Researcher: What surface does the binder cover on this DJ-1/PfpI domain-containing protein? Here are the starting sequences.

Target: MAGKRALVILAKGAEEMETVIPVDVMRRAGIAVTVAGLAGKEPVQCSRDVMICPDSSLEDARKQVWF

Binder: ELFDFDGDEVLSLIFIGDEGSPLYNVLIASTRSGNFYYRDARTGRLRRRRFSRRNLVRDFIRVLREAPGLTPEEYERLIRELEEAQRRRERRRQ

Here is the predicted structure of the unmutated complex.
Amino acid sequence: MAGKRALVILAKGAEEMETVIPVDVMRRAGIAVTVAGLAGKEPVQCSRDVMICPDSSLEDARKQVWF
Amino acid sequence: ELFDFDGDEVLSLIFIGDEGSPLYNVLIASTRSGNFYYRDARTGRLRRRRFSRRNLVRDFIRVLREAPGLTPEEYERLIRELEEAQRRRERRRQ
């Protein structure tokens, strides 16, 4: 998957496995994955209270790509 | 701004596109009910897949197979890498 990128937008209450497993799968395939926090770059409290640290805020990640 | 999922709360979004491109070609939505929503590449229609927590890796690989935005070669490489990683982990536990 060289030449591909992904943006994963993470919100409070997200399911940890449904977030982390796709990220792991895509990264192993060579996809450049950015995990972006919807509310900012602070750790996100997920549904089972695992705190996931995004790579950046969504605001910053959007500056790098067009929607 | 997101698709209306009939009350199924969206918890994360996955956009996949070509590196260096300003546009994303694939959107996958993950929801509170444990569903992934994506647009089927062959039909152009929105699909919903419920994922088992027991088999999330298998289920997500199936979504990638059905979603547009990956060449067949990219898809095959992804599958092979995951299968090899699983085999390595199983062998090391012997």

Modeller: It covers a strand near the target's N-terminus and the neighboring helix. The binder's second strand pairs with target R5 to A11 through backbone hydrogen bonds, while binder L56, V57 and F60 rest on the target helix between M17 and M26. Salt bridges join binder D18 to target K4 and binder R53 to target E15. Every structure and binding outcome here is computed, not measured.

Researcher: With the starting binder as the reference, what do S12D, D18K, V57I and R77V do?

Modeller: Computed binding goes down sharply, and no reliable pose emerges. D18K puts a positive charge where the binder paired with target K4, and S12D adds a negative one near the target's acidic helix. Either could repel, but neither is separated from the edits at V57, against target I21, and the peripheral R77.

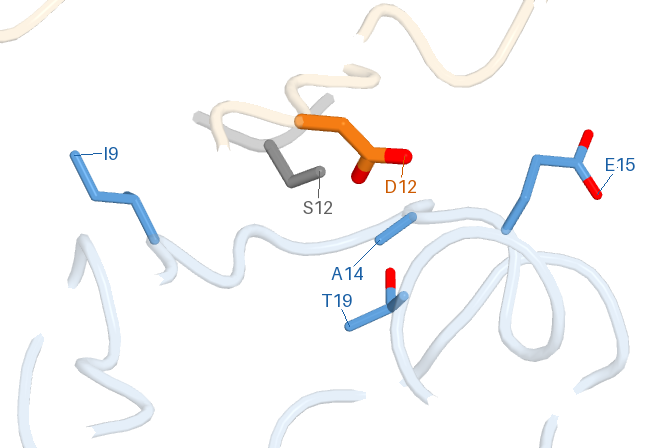
S12D near target I9, A14, E15 and T19, with the old side chain gray, the new one orange and target residues blue. These views use one predicted model apiece and draw its polar contacts as dashes; the discussion ignores those that don't recur across predictions.

Researcher: And L13Y, I16E, E81V and R89E?

Modeller: This variant comes out far behind in the prediction, again without a trustworthy pose. Binder L13 lay against target I9, and I16 against target M26, while the other two positions had little or no contact. A charge in the greasy site at 16 is a plausible cost.

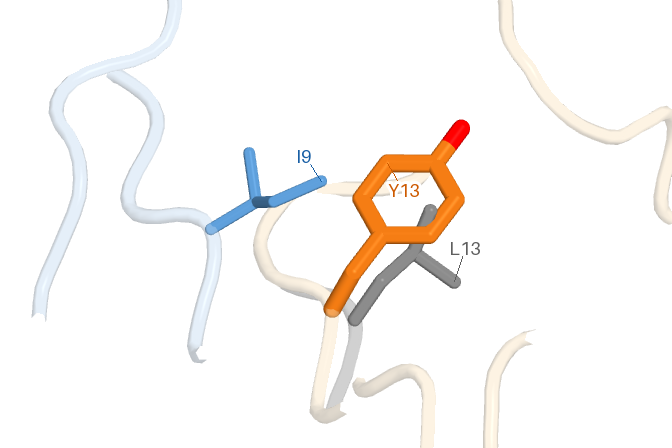
L13Y beside target I9.

Researcher: What about I16L with P22R?

Modeller: Predicted affinity is about the same, so the reference stays. Leucine 16 trades target M26 for A6, remaining in nonpolar company. Arginine 22 gives up proline's contact with target W66 for a backbone hydrogen bond to F67.

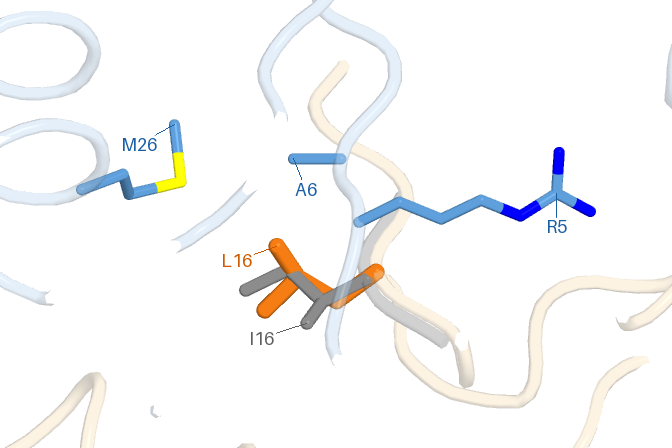
I16L with target R5, A6 and M26.

Researcher: How do L11M and F51Y fare?

Modeller: Computed binding goes up by a large margin, and this becomes the reference. Binder F51 had no lasting contact, whereas tyrosine lies against target E18 and hydrogen-bonds to it, as binder S30 and F36 let go of that residue. Methionine 11 moves from target A11, G13 and A14 to E15. A hydroxyl suits a carboxylate, which may explain the gain, though the pair shares the credit.

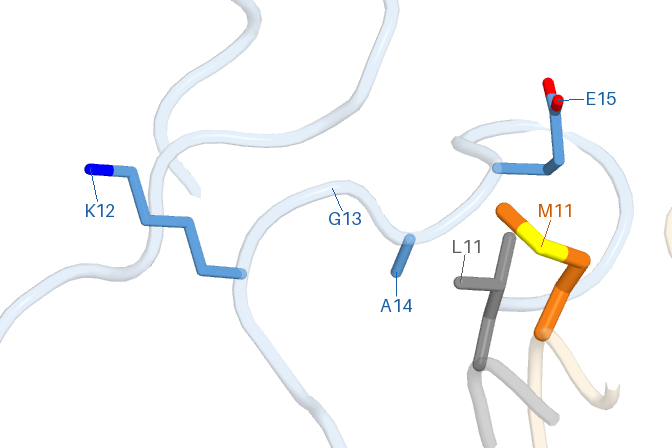
L11M beside target K12, G13, A14 and E15.

Researcher: What happens with I14T, G17Y, Y24F and Q86S?

Modeller: The set is computed to be unfavorable. Threonine 14 keeps target V8 and M26 but loses P22, and phenylalanine 24 leaves target W66. Tyrosine 17 adds contacts with target R5, A6 and V65, while position 86 stays marginal. A polar group in the hydrophobic site at 14 may outweigh those additions.

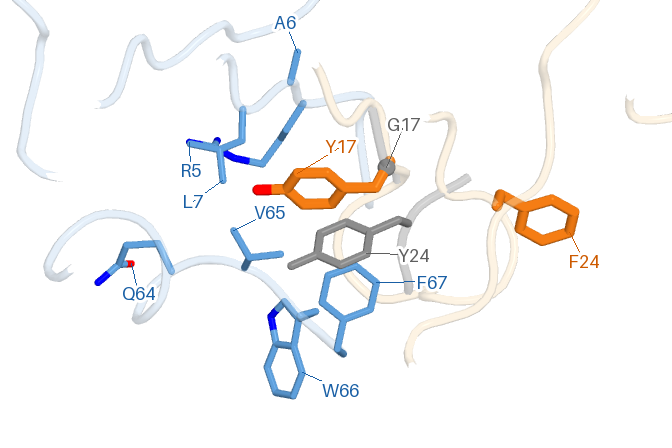
G17Y and Y24F near target R5, A6, V65 and W66.

Researcher: And S12T, S30F, Y51P and L56F?

Modeller: Predicted affinity is much lower. Proline 51 loses the hydrogen bond to target E18, and binder R53 loses its salt bridges to target E15 and E18. Phenylalanine 56 exchanges target M17 for P22. Threonine 12 bonds to target T19 and phenylalanine 30 covers target E18 and P22, but these apparently cannot replace the polar network.

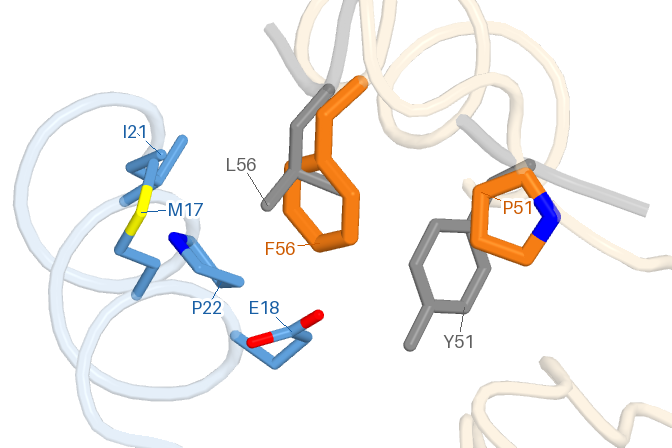
L56F and Y51P against target M17, E18, I21 and P22.

Researcher: What does L13Y do when paired with R53Y?

Modeller: The pair comes out behind in the prediction. Tyrosine 13 keeps the backbone bond to target I9 but loses the side-chain contact. Tyrosine 53 only grazes target I21, where arginine bridged E15 and E18. The binder shifts and its Y51 loses its hydrogen bond, suggesting that this acidic patch needs a positive partner.

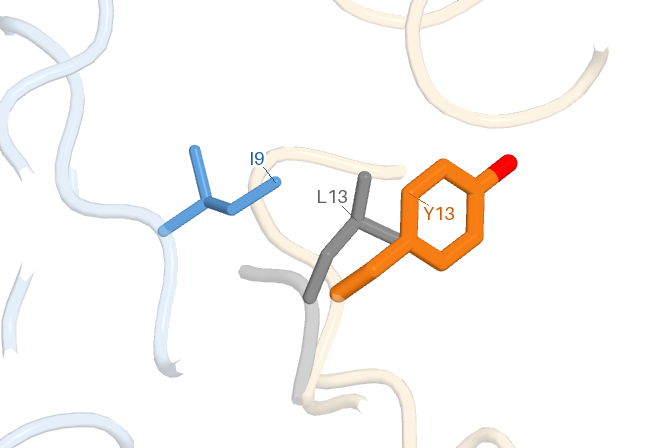
L13Y next to target I9.

Researcher: How about M11I, G17S, Y24W and E76D?

Modeller: Computed binding is essentially unchanged, and the reference stands. Isoleucine 11 touches target E18 as well as E15, and serine 17 keeps the backbone bond to target R5. Tryptophan 24 moves from target W66 to A6, L7 and V65, while aspartate 76 drops a salt bridge to target R62. Gains and losses may cancel.

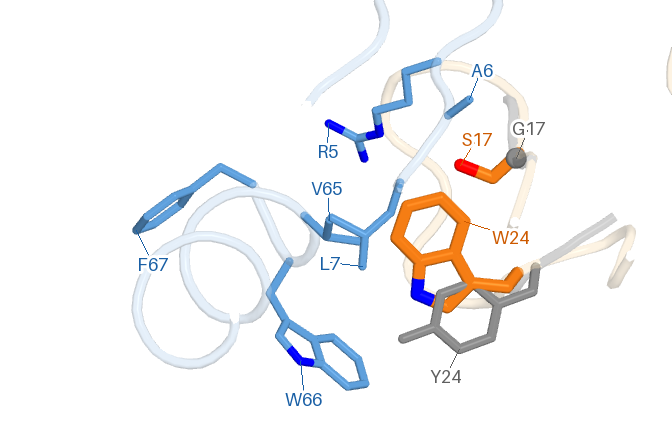
Y24W and G17S near target R5, A6, L7, V65 and W66.

Researcher: What follows from V57E and P68A?

Modeller: Predicted affinity is higher, and both edits enter the reference. Valine 57 touched target V25. Glutamate keeps that contact, adds I21 and forms a salt bridge with target R28, despite the like charge of D24 nearby. Its carbon stem suits the nonpolar surface and its tip the arginine. Alanine 68 only brushes target M1 and K4, so the bridge is the likelier cause, though it is not isolated.

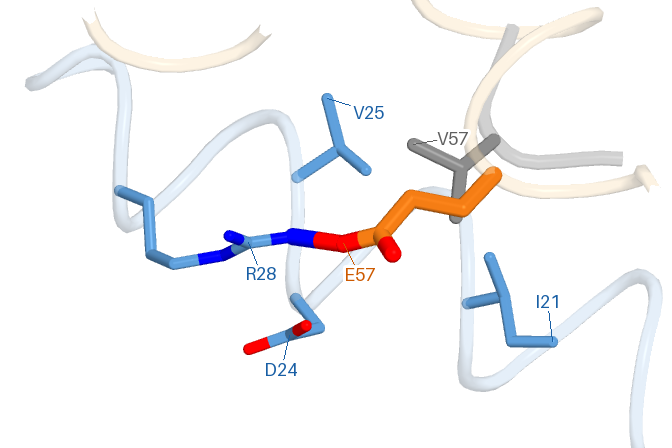
V57E among target I21, D24, V25 and R28.

Researcher: And L13A, I16L, G17R and P22R?

Modeller: Computed binding goes down. Alanine 13 loses side-chain contact with target I9, and leucine 16 moves from target K4 and M26 to A6 and I31. Arginine 17 reaches target W66 as position 22 leaves it. The pose shifts, and binder S21 and Y24 lose hydrogen bonds to target R5, perhaps disturbed by a long cation beside that arginine.

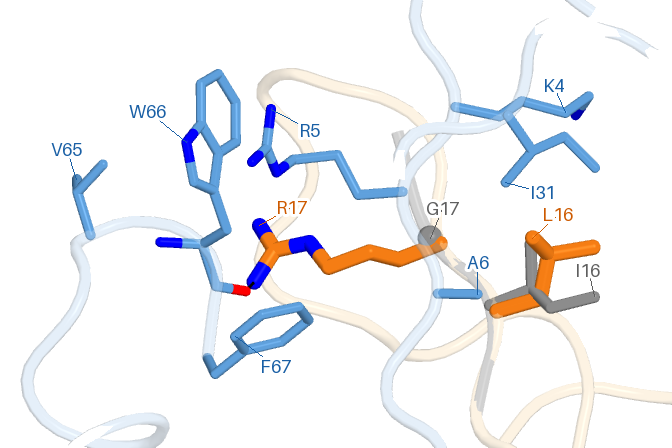
I16L and G17R with target K4, R5, A6, I31 and W66.

Researcher: What about I14A, L56R, F60I and L70I?

Modeller: They are computed to be strongly unfavorable. Alanine 14 hardly reaches target V8 and loses P22 and M26. Arginine 56 keeps only target I21, isoleucine 60 exchanges target M26 for I21, and isoleucine 70 leaves target M1. The binder shifts, probably because its hydrophobic cover over the target helix is thinned at several points.

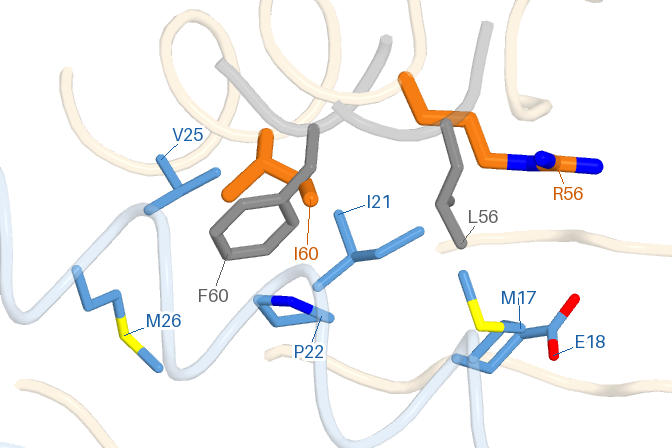
F60I and L56R over target M17, E18, I21, P22, V25 and M26.

Researcher: How do F5I, S12I, F15L and G17A compare?

Modeller: This variant comes out ahead in the prediction and becomes the reference. Serine 12 scarcely met the target, but isoleucine fits against its A14, E18 and T19. Leucine 15 moves from target I9 to L7, and alanine 17 adds contact with target R5, both keeping their backbone bonds. Position 5 stays off the interface, though binder L2 now reaches target I9 and L38. Closer nonpolar packing along the strand is a reasonable explanation.

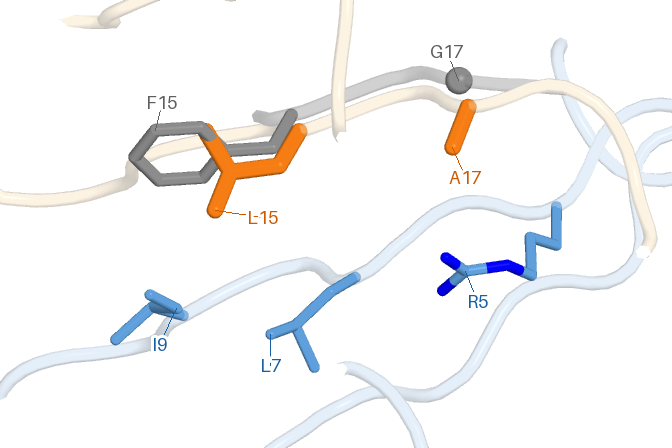
F15L and G17A along target R5, L7 and I9.

Researcher: And M11T, I12T, I16L and D18L?

Modeller: Predicted affinity is far lower. Threonine 11 preserves methionine's contacts, but threonine 12 swaps isoleucine's packing for a hydrogen bond to target T19. Leucine 16 moves from target K4 to A6 and I31, and leucine 18 touches K4 with no charge to pair with it. The pose shifts, breaking the bonds from binder Y51 to target E18 and binder R53 to target E15. The lost packing and charge pair may both contribute.

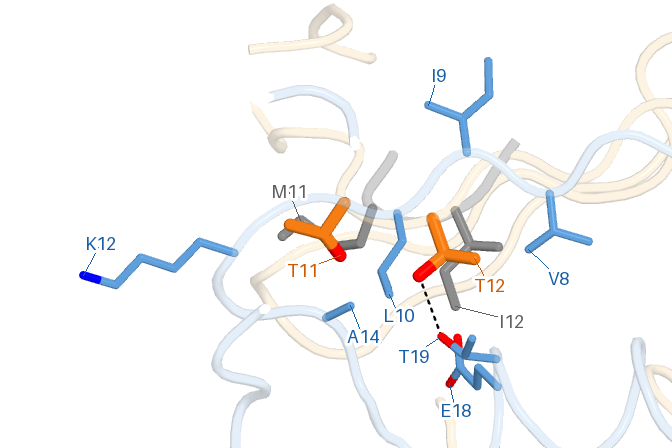
M11T and I12T near target A14, E18 and T19.

Researcher: What do Y24P and S30F do?

Modeller: The variant comes out level in the prediction, leaving the reference in place. Proline 24 gives up target L7, while phenylalanine 30, unlike serine, settles on target E18 and P22. That tolerance suggests S30F was not by itself behind the earlier drop.

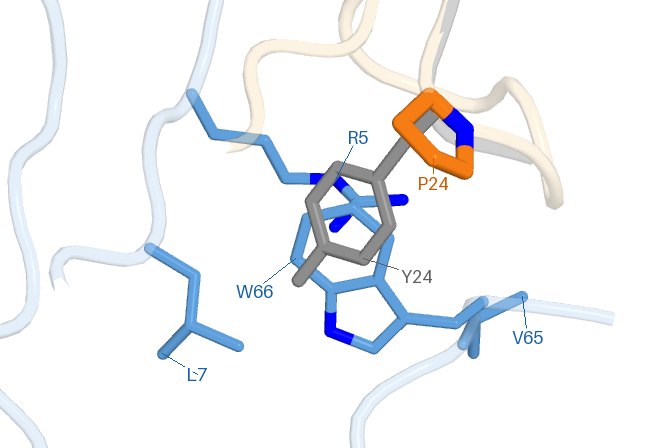
Y24P near target R5, L7, V65 and W66.

Researcher: What about L15Y and R53H?

Modeller: Computed binding goes down steeply. Tyrosine 15 keeps its backbone bond to target L7, but its side chain turns to W66. Histidine 53 touches target M17 and forms neither of arginine's salt bridges. It is shorter and mostly neutral, so it probably serves the two glutamates poorly.

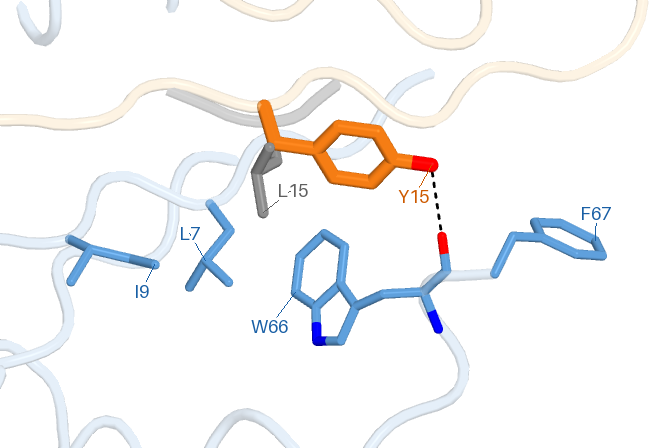
L15Y with target L7, I9, W66 and F67.

Researcher: And L13A with E19Q?

Modeller: Predicted affinity shows no real change, so neither edit is kept. Glutamine 19 holds target G3 as glutamate did, including the backbone bond. Alanine 13 loses side-chain contact with target I9 but keeps the strand pairing, which seems to be this position's main role.

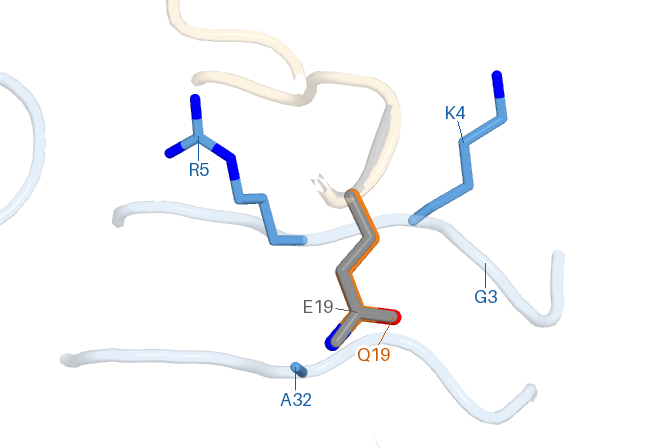
E19Q near target G3, K4 and R5.

Researcher: Which design is best overall?

Modeller: The reference carrying F5I, L11M, S12I, F15L, G17A, F51Y, V57E and P68A. It comes out far ahead of the start in the prediction, with a confidently modelled interface.

Its sequence: ELFDIDGDEVMILILIADEGSPLYNVLIASTRSGNFYYRDARTGRLRRRRYSRRNLERDFIRVLREAAGLTPEEYERLIRELEEAQRRRERRRQ

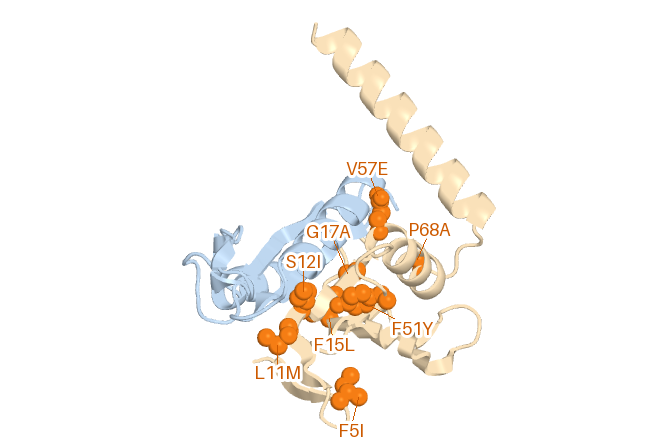
The final complex, with the target pale blue, the binder pale orange and side chains that differ from the start as orange spheres.

Researcher: So what does this target want from a binder?

Modeller: The predictions favor a strand whose backbone at binder 11, 13, 15 and 17 pairs with target A11, I9, L7 and R5. They favor aliphatic side chains at binder 12, 14 and 15 and a small one at 17, with binder L56 and F60 covering the target helix. Around that core they favor matched polar partners: binder Y51 and R53 for target E18 and E15, binder E57 for target R28, and binder D18 for target K4. Binder positions 19, 24 and 30 look more forgiving.

Since the edits came in groups, the cautions are inferences. The predictions argue against polar residues at binder 12 and 14, a charge at 16, bulk at 17, replacing binder L56, and giving up the charge at binder 18 or 53.